User: My target is a Thoeris anti-defense 2-like domain-containing protein: MTFSKAFEEVKHGKAMRLPQWNKDVSIKAQYPDEHSKMTAPYLYVESRFGRVPWKETNIELFSNDWEVVNDG
My starting nanobody is: ELQLVESGGGLVQAGGSLTVSCAASGRTSSILAMGWSRQAPGKERELVAGISSGGSTDYADTVKGRFTISRDNAKNTLYLQMNSLKPEDTAMYYCAALGRDRGNFMFYYWGQGTQVTVSG

In silico complex, binder last:
């Protein structure tokens, strides 16, 4: 699916990934809460070594190979 | 290519401290996160600690409060400070990174490991 379609699902609590990535690597949304110092929602990479803000590439944004996965 | 080389392993007495290091070279600007895993003889490899490029850290419950992960971005070097070591911390310690390949796809890259032995 397109980035745009996958991103809508991510805004509703799902995750998205490209098929070539390692299976535990995905993009999720973080929303502000009482424990967050961020004032706006952002996308992050979830991995076995922690979370990092997602700095997207054009290759990723223009890909049609996005998969939606359950937040898990 | 991104390469990772661990060092600083050795023999230490229980209750002692040790720092292991991981030097990253090559495509180091592609690194998104780094971490340490360990494997004891006859056991599966387990996650120890992780650090993001933004500095957020996470630890396995078995090492919380005893181990500290850190990264020197100028030297492209990852550290694991291990305090209050126990015999059960004996393992091969592996450095790893989540990085982008030439196609901008995210993969894990691994070092060769450094041995830590805790005698009790």
């Amino acid at each position: 699916m397109t980035f745009s379609k996958a991103f809508e699902e991510v805004k509703h609590g799902k995750a998205m990934r490209l098929p070539q990535w390692n299976k535990d690597v995905s993009i999720k949304a973080q929303y502000p809460d009482e424990h967050s110092k961020m004032t706006a929602p952002y996308l992050y990479v979830e991995s076995r070594f922690g979370r990092v803000p997602w700095k997207e590439t054009n290759i990723e944004l223009f890909s049609n190979d996005w998969e939606v996965v359950n937040d898990g | 290519e991104l390469q990772l080389v661990e060092s600083g392993g050795g023999l230490v007495q229980a209750g002692g401290s040790l720092t292991v290091s991981c030097a990253a070279s090559g495509r180091t600007s592609s690194i998104l996160a780094m971490g340490w895993s360990r494997q004891a003889p006859g056991k599966e490899r387990e996650l120890v600690a992780g650090i993001s490029s933004g500095g957020s850290t996470d630890y396995a419950d078995t090492v919380k409060g005893r181990f500290t992960i850190s990264r020197d971005n100028a030297k492209n070097t990852l550290y694991l400070q291990m305090n209050s070591l126990k015999p059960e911390d004996t393992a091969m310690y592996y450095c790893a990174a989540l990085g982008r390949d030439r196609g901008n796809f995210m993969f894990y890259y691994w070092g060769q490991g450094t041995q830590v032995t805790v005698s009790g």
How does it sit on the target?

Reply: Mostly through CDR3. Numbering sequentially along each chain, binder M106 rests against target W21, V25 and V45, while binder Y108 lies among N22, D24, V25, R48 and F49. Binder R100 forms a salt bridge with target E60, and binder L47 and A96 touch target F49. All structures and outcomes here are computational predictions, not measurements.

User: Are G35Y and S53I together expected to increase affinity for the target?

Reply: No; a decrease is expected. G35 in CDR1 only grazes target F49, as S53 in CDR2 does target V52. The variant cannot be placed reliably, so crowding by the larger side chains is only a guess. The start remains the working design.

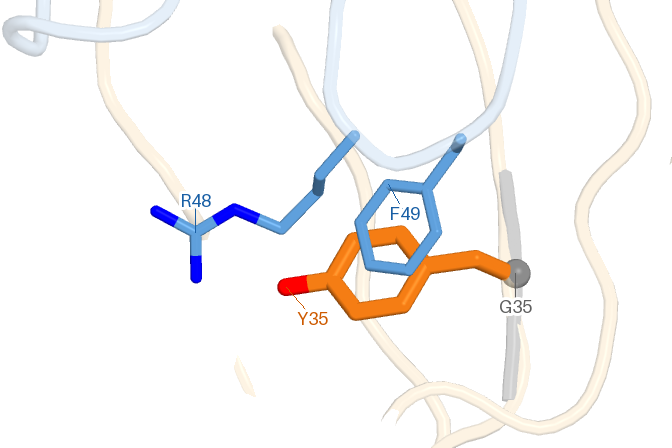
G35Y near target R48 and F49, overlaid on the earlier pose, with the old residue gray, the new one orange and the target's residues blue. These views use one predicted model apiece and draw its polar contacts as dashes; some don't hold up in repeat predictions, and the text doesn't count them.

User: If the working design acquires A97I, R100N and M106Q, which direction does binding move?

Reply: Sharply downward, the prediction says, with no dependable pose. Within CDR3, A97 skims target F49, R100 pairs with target E60, and M106 covers a hydrophobic patch. Asparagine removes the charge and glutamine brings a polar amide to that patch. Either could hurt, but the three edits aren't separated.

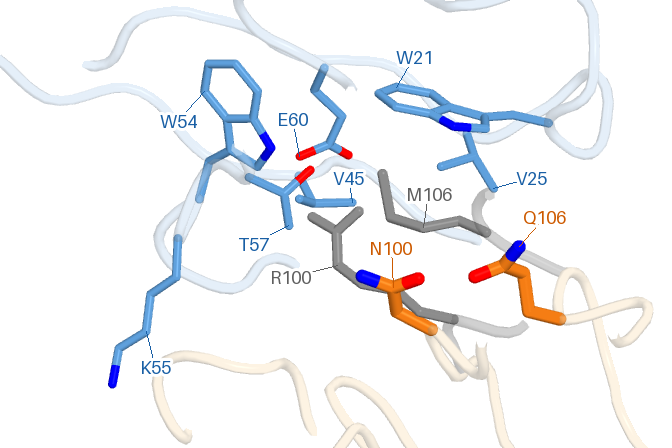
M106Q and R100N, overlaid on the earlier pose, with target W21, V25, V45 and E60.

User: If L32F, R100L and F105L go in, is the complex more or less stable?

Reply: Much less stable, as modelled, and its arrangement is uncertain. Leucine cannot reproduce R100's salt bridge or its hydrogen bond to the target K55 backbone. Losing the F105 ring from target Q20 and W21 may also matter, as may enlarging CDR1's L32 beside target V52.

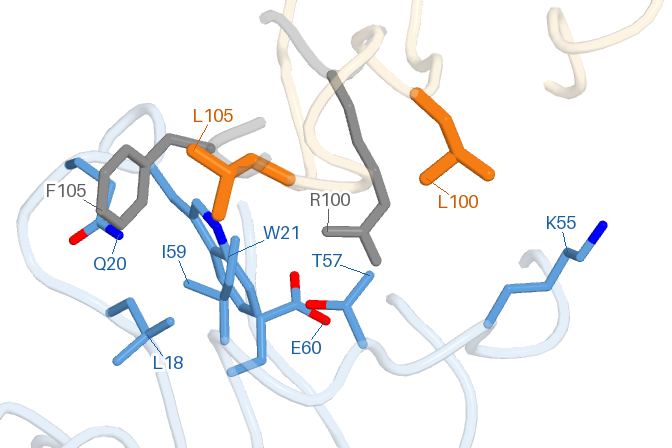
F105L and R100L with target Q20, W21, K55 and E60.

User: Assess whether Y108F damages binding.

Reply: It does; predicted binding suffers. In CDR3, Y108 hydrogen-bonds to target D24 and the R48 backbone. Phenylalanine keeps the ring but lacks the hydroxyl. No trustworthy pose emerges, but this lone edit suggests those polar bonds add something that ring packing cannot supply.

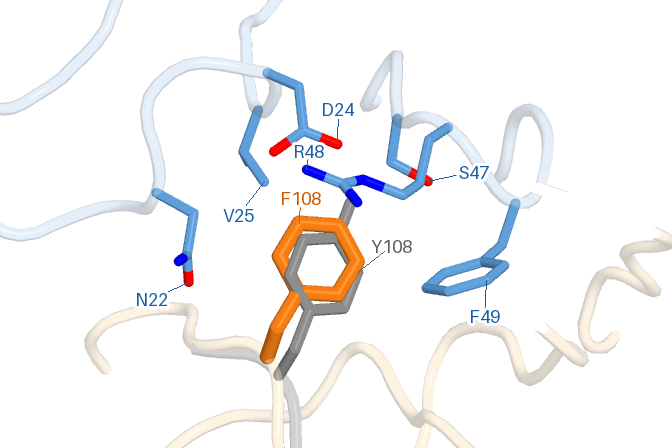
Y108F with target N22, D24, R48 and F49.

User: Do L32N, A33Y and A97W make this a better or a worse binder?

Reply: A far worse binder, by prediction. The original residues touch the target lightly: L32 at V52, A33 at S47 and F49, and A97 at F49. Two large aromatics may not fit where alanines sit, though the new contacts are unresolved and L32N could contribute.

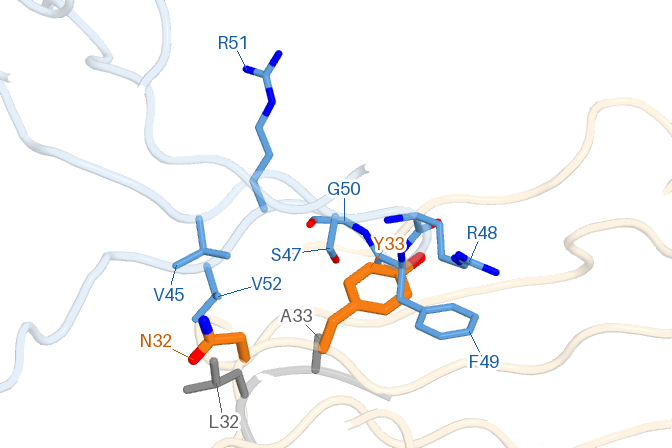
A33Y and L32N, overlaid on the earlier pose, with target S47, F49 and V52.

User: Should I expect S52T and G99L to leave binding intact, or change it?

Reply: Expect a change for the better. In CDR2, S52 only brushes target R51 and V52, whereas T52 settles against target G50 and V52, plausibly through its extra methyl group. CDR3 position 99 has no consistent contact before or after, though binder F107 gains one with target W21. Either edit could be responsible, and both enter the working design.

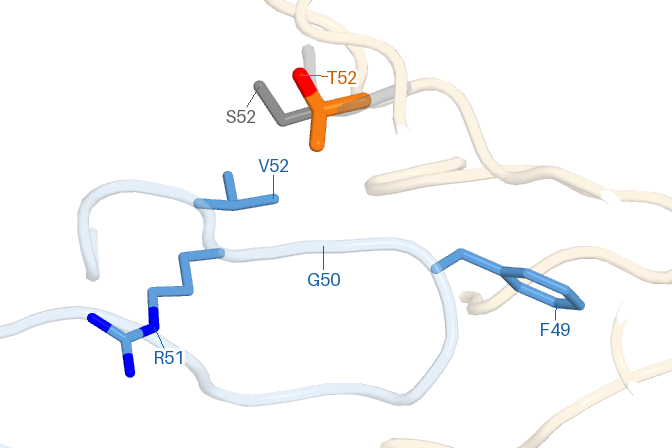
S52T with target G50, R51 and V52.

User: Are G50H, F107Q and Y108T expected to increase affinity?

Reply: No; a large decrease is expected. In CDR2, H50 adds packing and a hydrogen bond at target F49, which glycine hardly reaches. Q107 trades packing against target Q20 and W21 for hydrogen bonds to Q20 and N22. T108 keeps its backbone bond to target N22 and touches F49, but loses D24, V25 and R48. Binder L47 also leaves F49. The new bonds apparently cannot repay these losses.

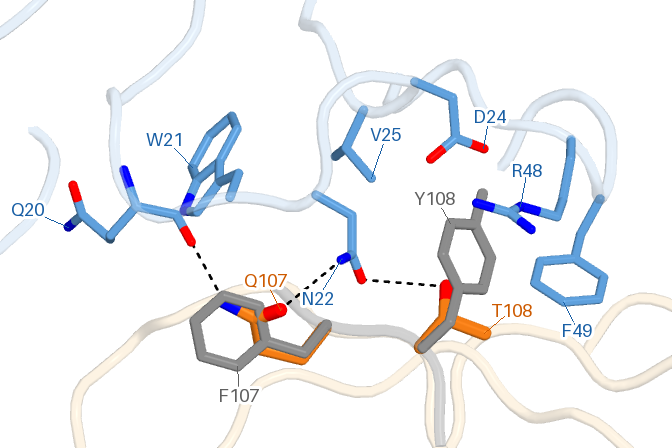
Y108T and F107Q with target Q20, N22, D24 and F49.

User: Suppose the working design acquires M34W and A96F. Which way does binding move?

Reply: Steeply downward in the prediction. M34 in CDR1 is at the fringe of target F49, and A96 in CDR3 already sits against it. The variant has no clear placement; the extra bulk might crowd F49 or disturb the nanobody's own fold.

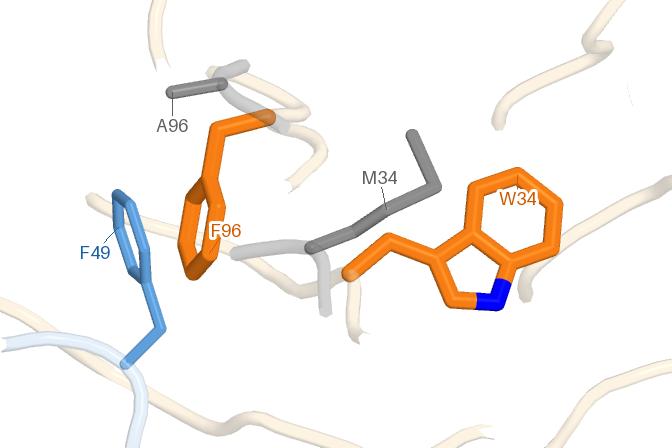
A96F and M34W with target F49.

User: With R102K, would the complex be more or less stable?

Reply: About equally stable, as computed. Either positive side chain at this CDR3 position only skirts target I59, which may explain the tolerance. Binder F107 loses its contact with target W21 at no evident cost. The working design keeps R102.

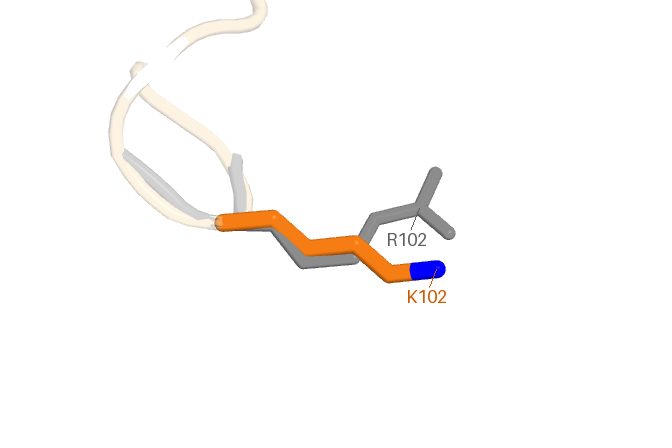
R102K, with no target residue close enough to draw.

User: Assess whether T52P, R100S and Y108F damage binding.

Reply: They do; predicted binding suffers badly, and no pose is convincing. Y108F is already unfavorable alone. In addition, serine cannot form R100's salt bridge with target E60, and proline may distort CDR2 where T52 meets target G50 and V52.

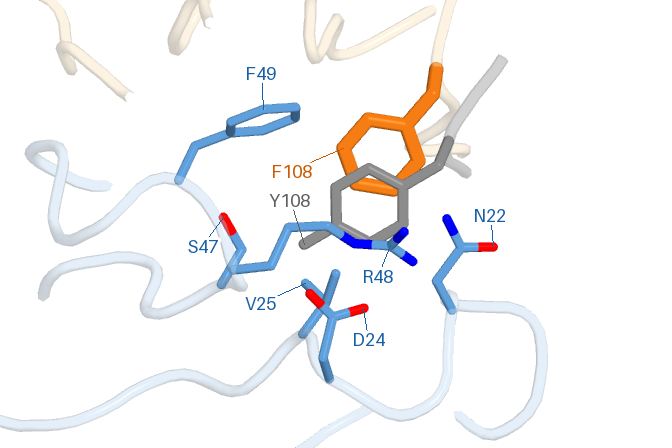
Y108F with target D24, V25, R48 and F49.

User: Does D58N make a better or a worse binder?

Reply: A better binder, by prediction. D58 in CDR2 has no lasting target contact, while N58 hydrogen-bonds to the backbone of target F49. The likely reason is that an amide can donate a hydrogen bond, which the similarly sized carboxylate cannot. Although binder F107 slips off target W21, N58 joins the working design.

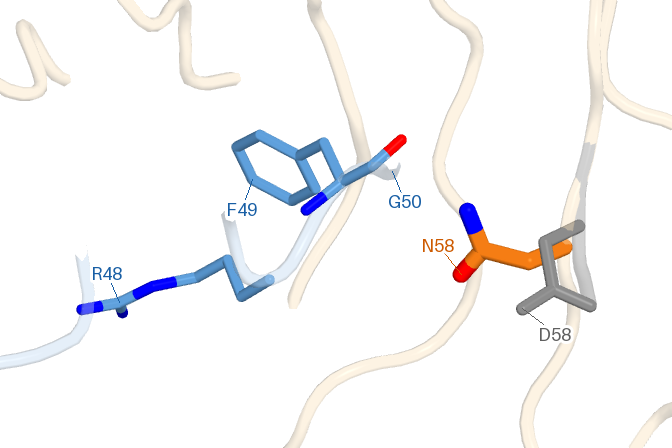
D58N with target R48, F49 and G50.

User: Should I expect F105Y, M106L and F107K to leave binding intact, or change it?

Reply: Expect it to change for the better. Y105 touches target Q20 and W21, where F105 in the working design reaches only Q20. L106 preserves methionine's hydrophobic contacts and backbone bond to target N22. K107 replaces packing against target Q20 with a hydrogen bond to its backbone.

Nearby, binder N104 gains packing and a hydrogen bond at target T57 while losing backbone bonds to Q20 and W21, and binder G103 loses its bond to T57. The loop seems to resettle, so no single edit earns the credit. All three are carried forward.

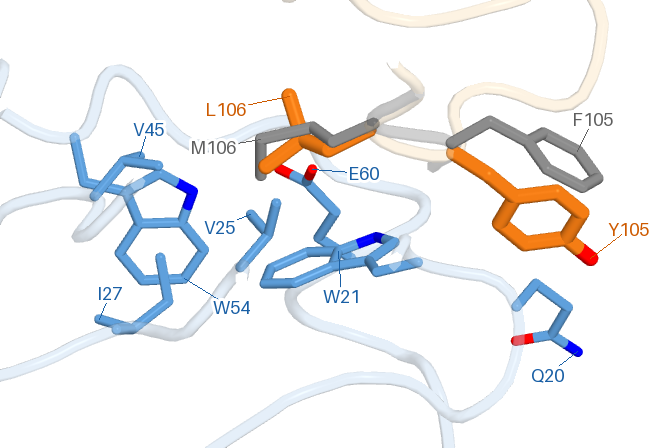
M106L and F105Y with target Q20, W21, V25 and V45.

User: Are Y105A and L106I expected to increase affinity?

Reply: No; essentially no change is expected. A105 keeps target Q20 but loses W21. I106 keeps target W21, V25 and the N22 bond but loses V45. Binder K107 swaps its bond to target Q20 for contact with N22. The lost contacts appear dispensable in this combination, but the working design stays as it is.

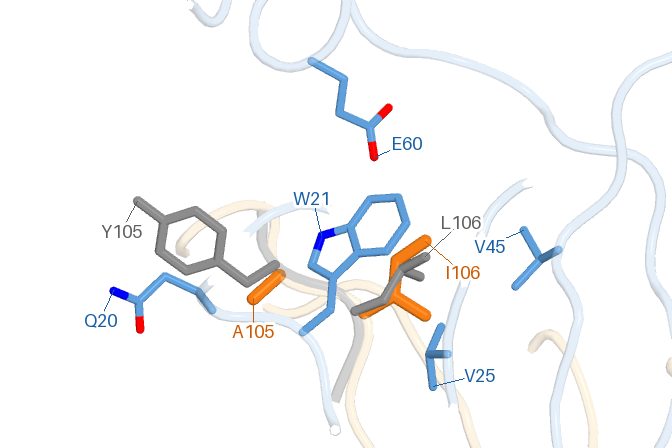
L106I and Y105A with target Q20, W21, V25 and V45.

User: If the working design acquires R100W, where does binding go?

Reply: Far downward, according to the prediction. Tryptophan still lies against target T57, but arginine's salt bridge to E60 and bond to the K55 backbone disappear. Binder N104, L106 and K107 also lose hydrogen bonds to the target, suggesting that arginine helps hold the wider loop in place.

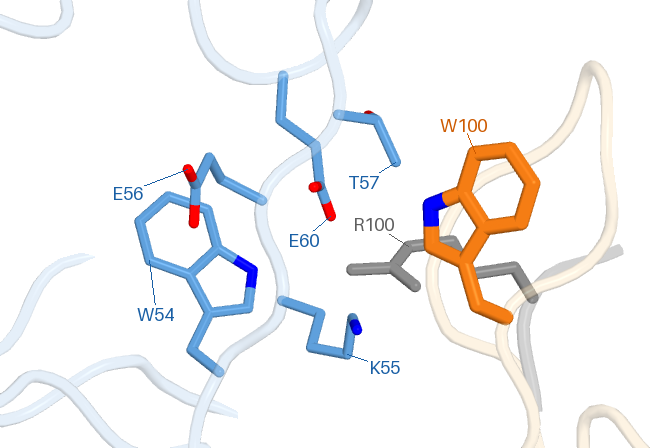
R100W with target K55, T57 and E60.

User: If G50E goes into the binder, is the complex more or less stable?

Reply: Much less stable, as modelled. Binder G50 lies just within reach of target F49. With no reliable pose I can only infer the cause: glutamate brings bulk and charge beside an aromatic ring, where there may be little room or water.

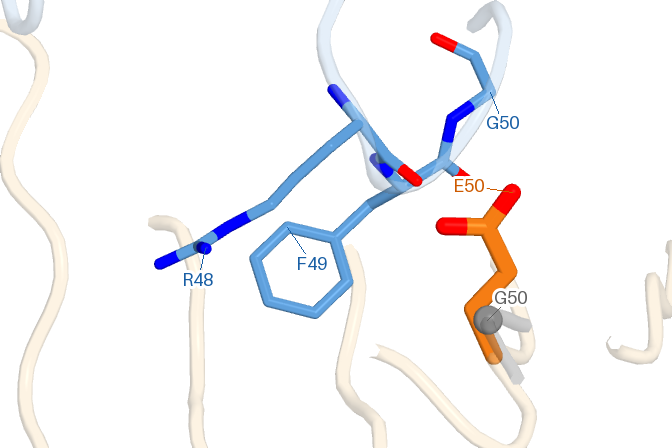
Binder G50E with target R48, F49 and G50.

User: Assess whether L32Q, T52S and N58D damage binding.

Reply: They do; computed binding suffers greatly, and the placement becomes uncertain. In the working design, L32 and T52 both lean on target V52, and N58 bonds to the target F49 backbone. The variant makes position 32 polar, removes threonine's methyl and takes away the amide donor, plausibly loosening this whole side of the interface.

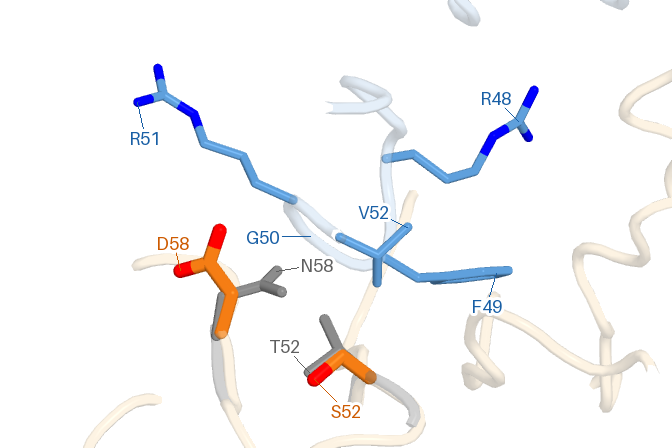
T52S and N58D, overlaid on the earlier pose, with target F49, G50 and V52.

User: Which design ranks best overall?

Reply: The working design carrying S52T, D58N, G99L, F105Y, M106L and F107K. It ranks far above the start, and its interface is predicted with confidence.
Its sequence is: ELQLVESGGGLVQAGGSLTVSCAASGRTSSILAMGWSRQAPGKERELVAGITSGGSTNYADTVKGRFTISRDNAKNTLYLQMNSLKPEDTAMYYCAALLRDRGNYLKYYWGQGTQVTVSG

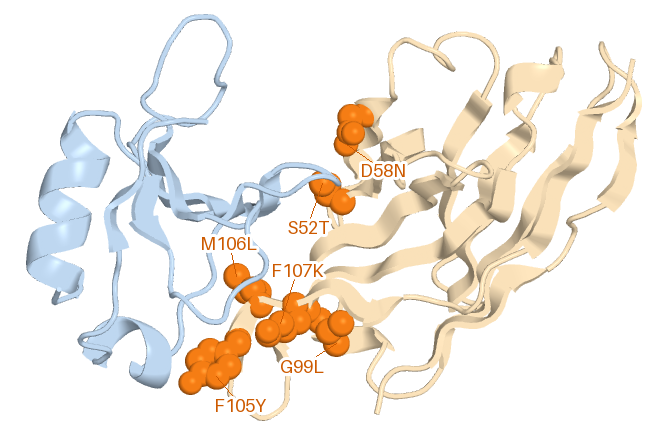
The final complex, with the target pale blue, the binder pale orange and side chains that differ from the start as orange spheres.

User: What does this target want from a binder?

Reply: In CDR3, the predictions favor arginine at 100, to reach target E60 and the K55 backbone, and tyrosine at 108, with a ring for packing and a hydroxyl for target D24 and the R48 backbone. They suggest a hydrophobic residue at 106 against target W21 and V25. Binder positions 102, 105 and 107 look more permissive.

Along target F49 to V52, they favor asparagine at binder 58 as a hydrogen-bond donor and, on evidence from combined edits, threonine at 52 and leucine at 32. Binder L47 and A96 supply nonpolar contact with F49, and glycine is preferred at binder 50. The predictions argue against losing R100's charge or Y108's hydroxyl and, more tentatively, against bulky replacements at binder 33, 34, 35, 96 and 97, around target F49.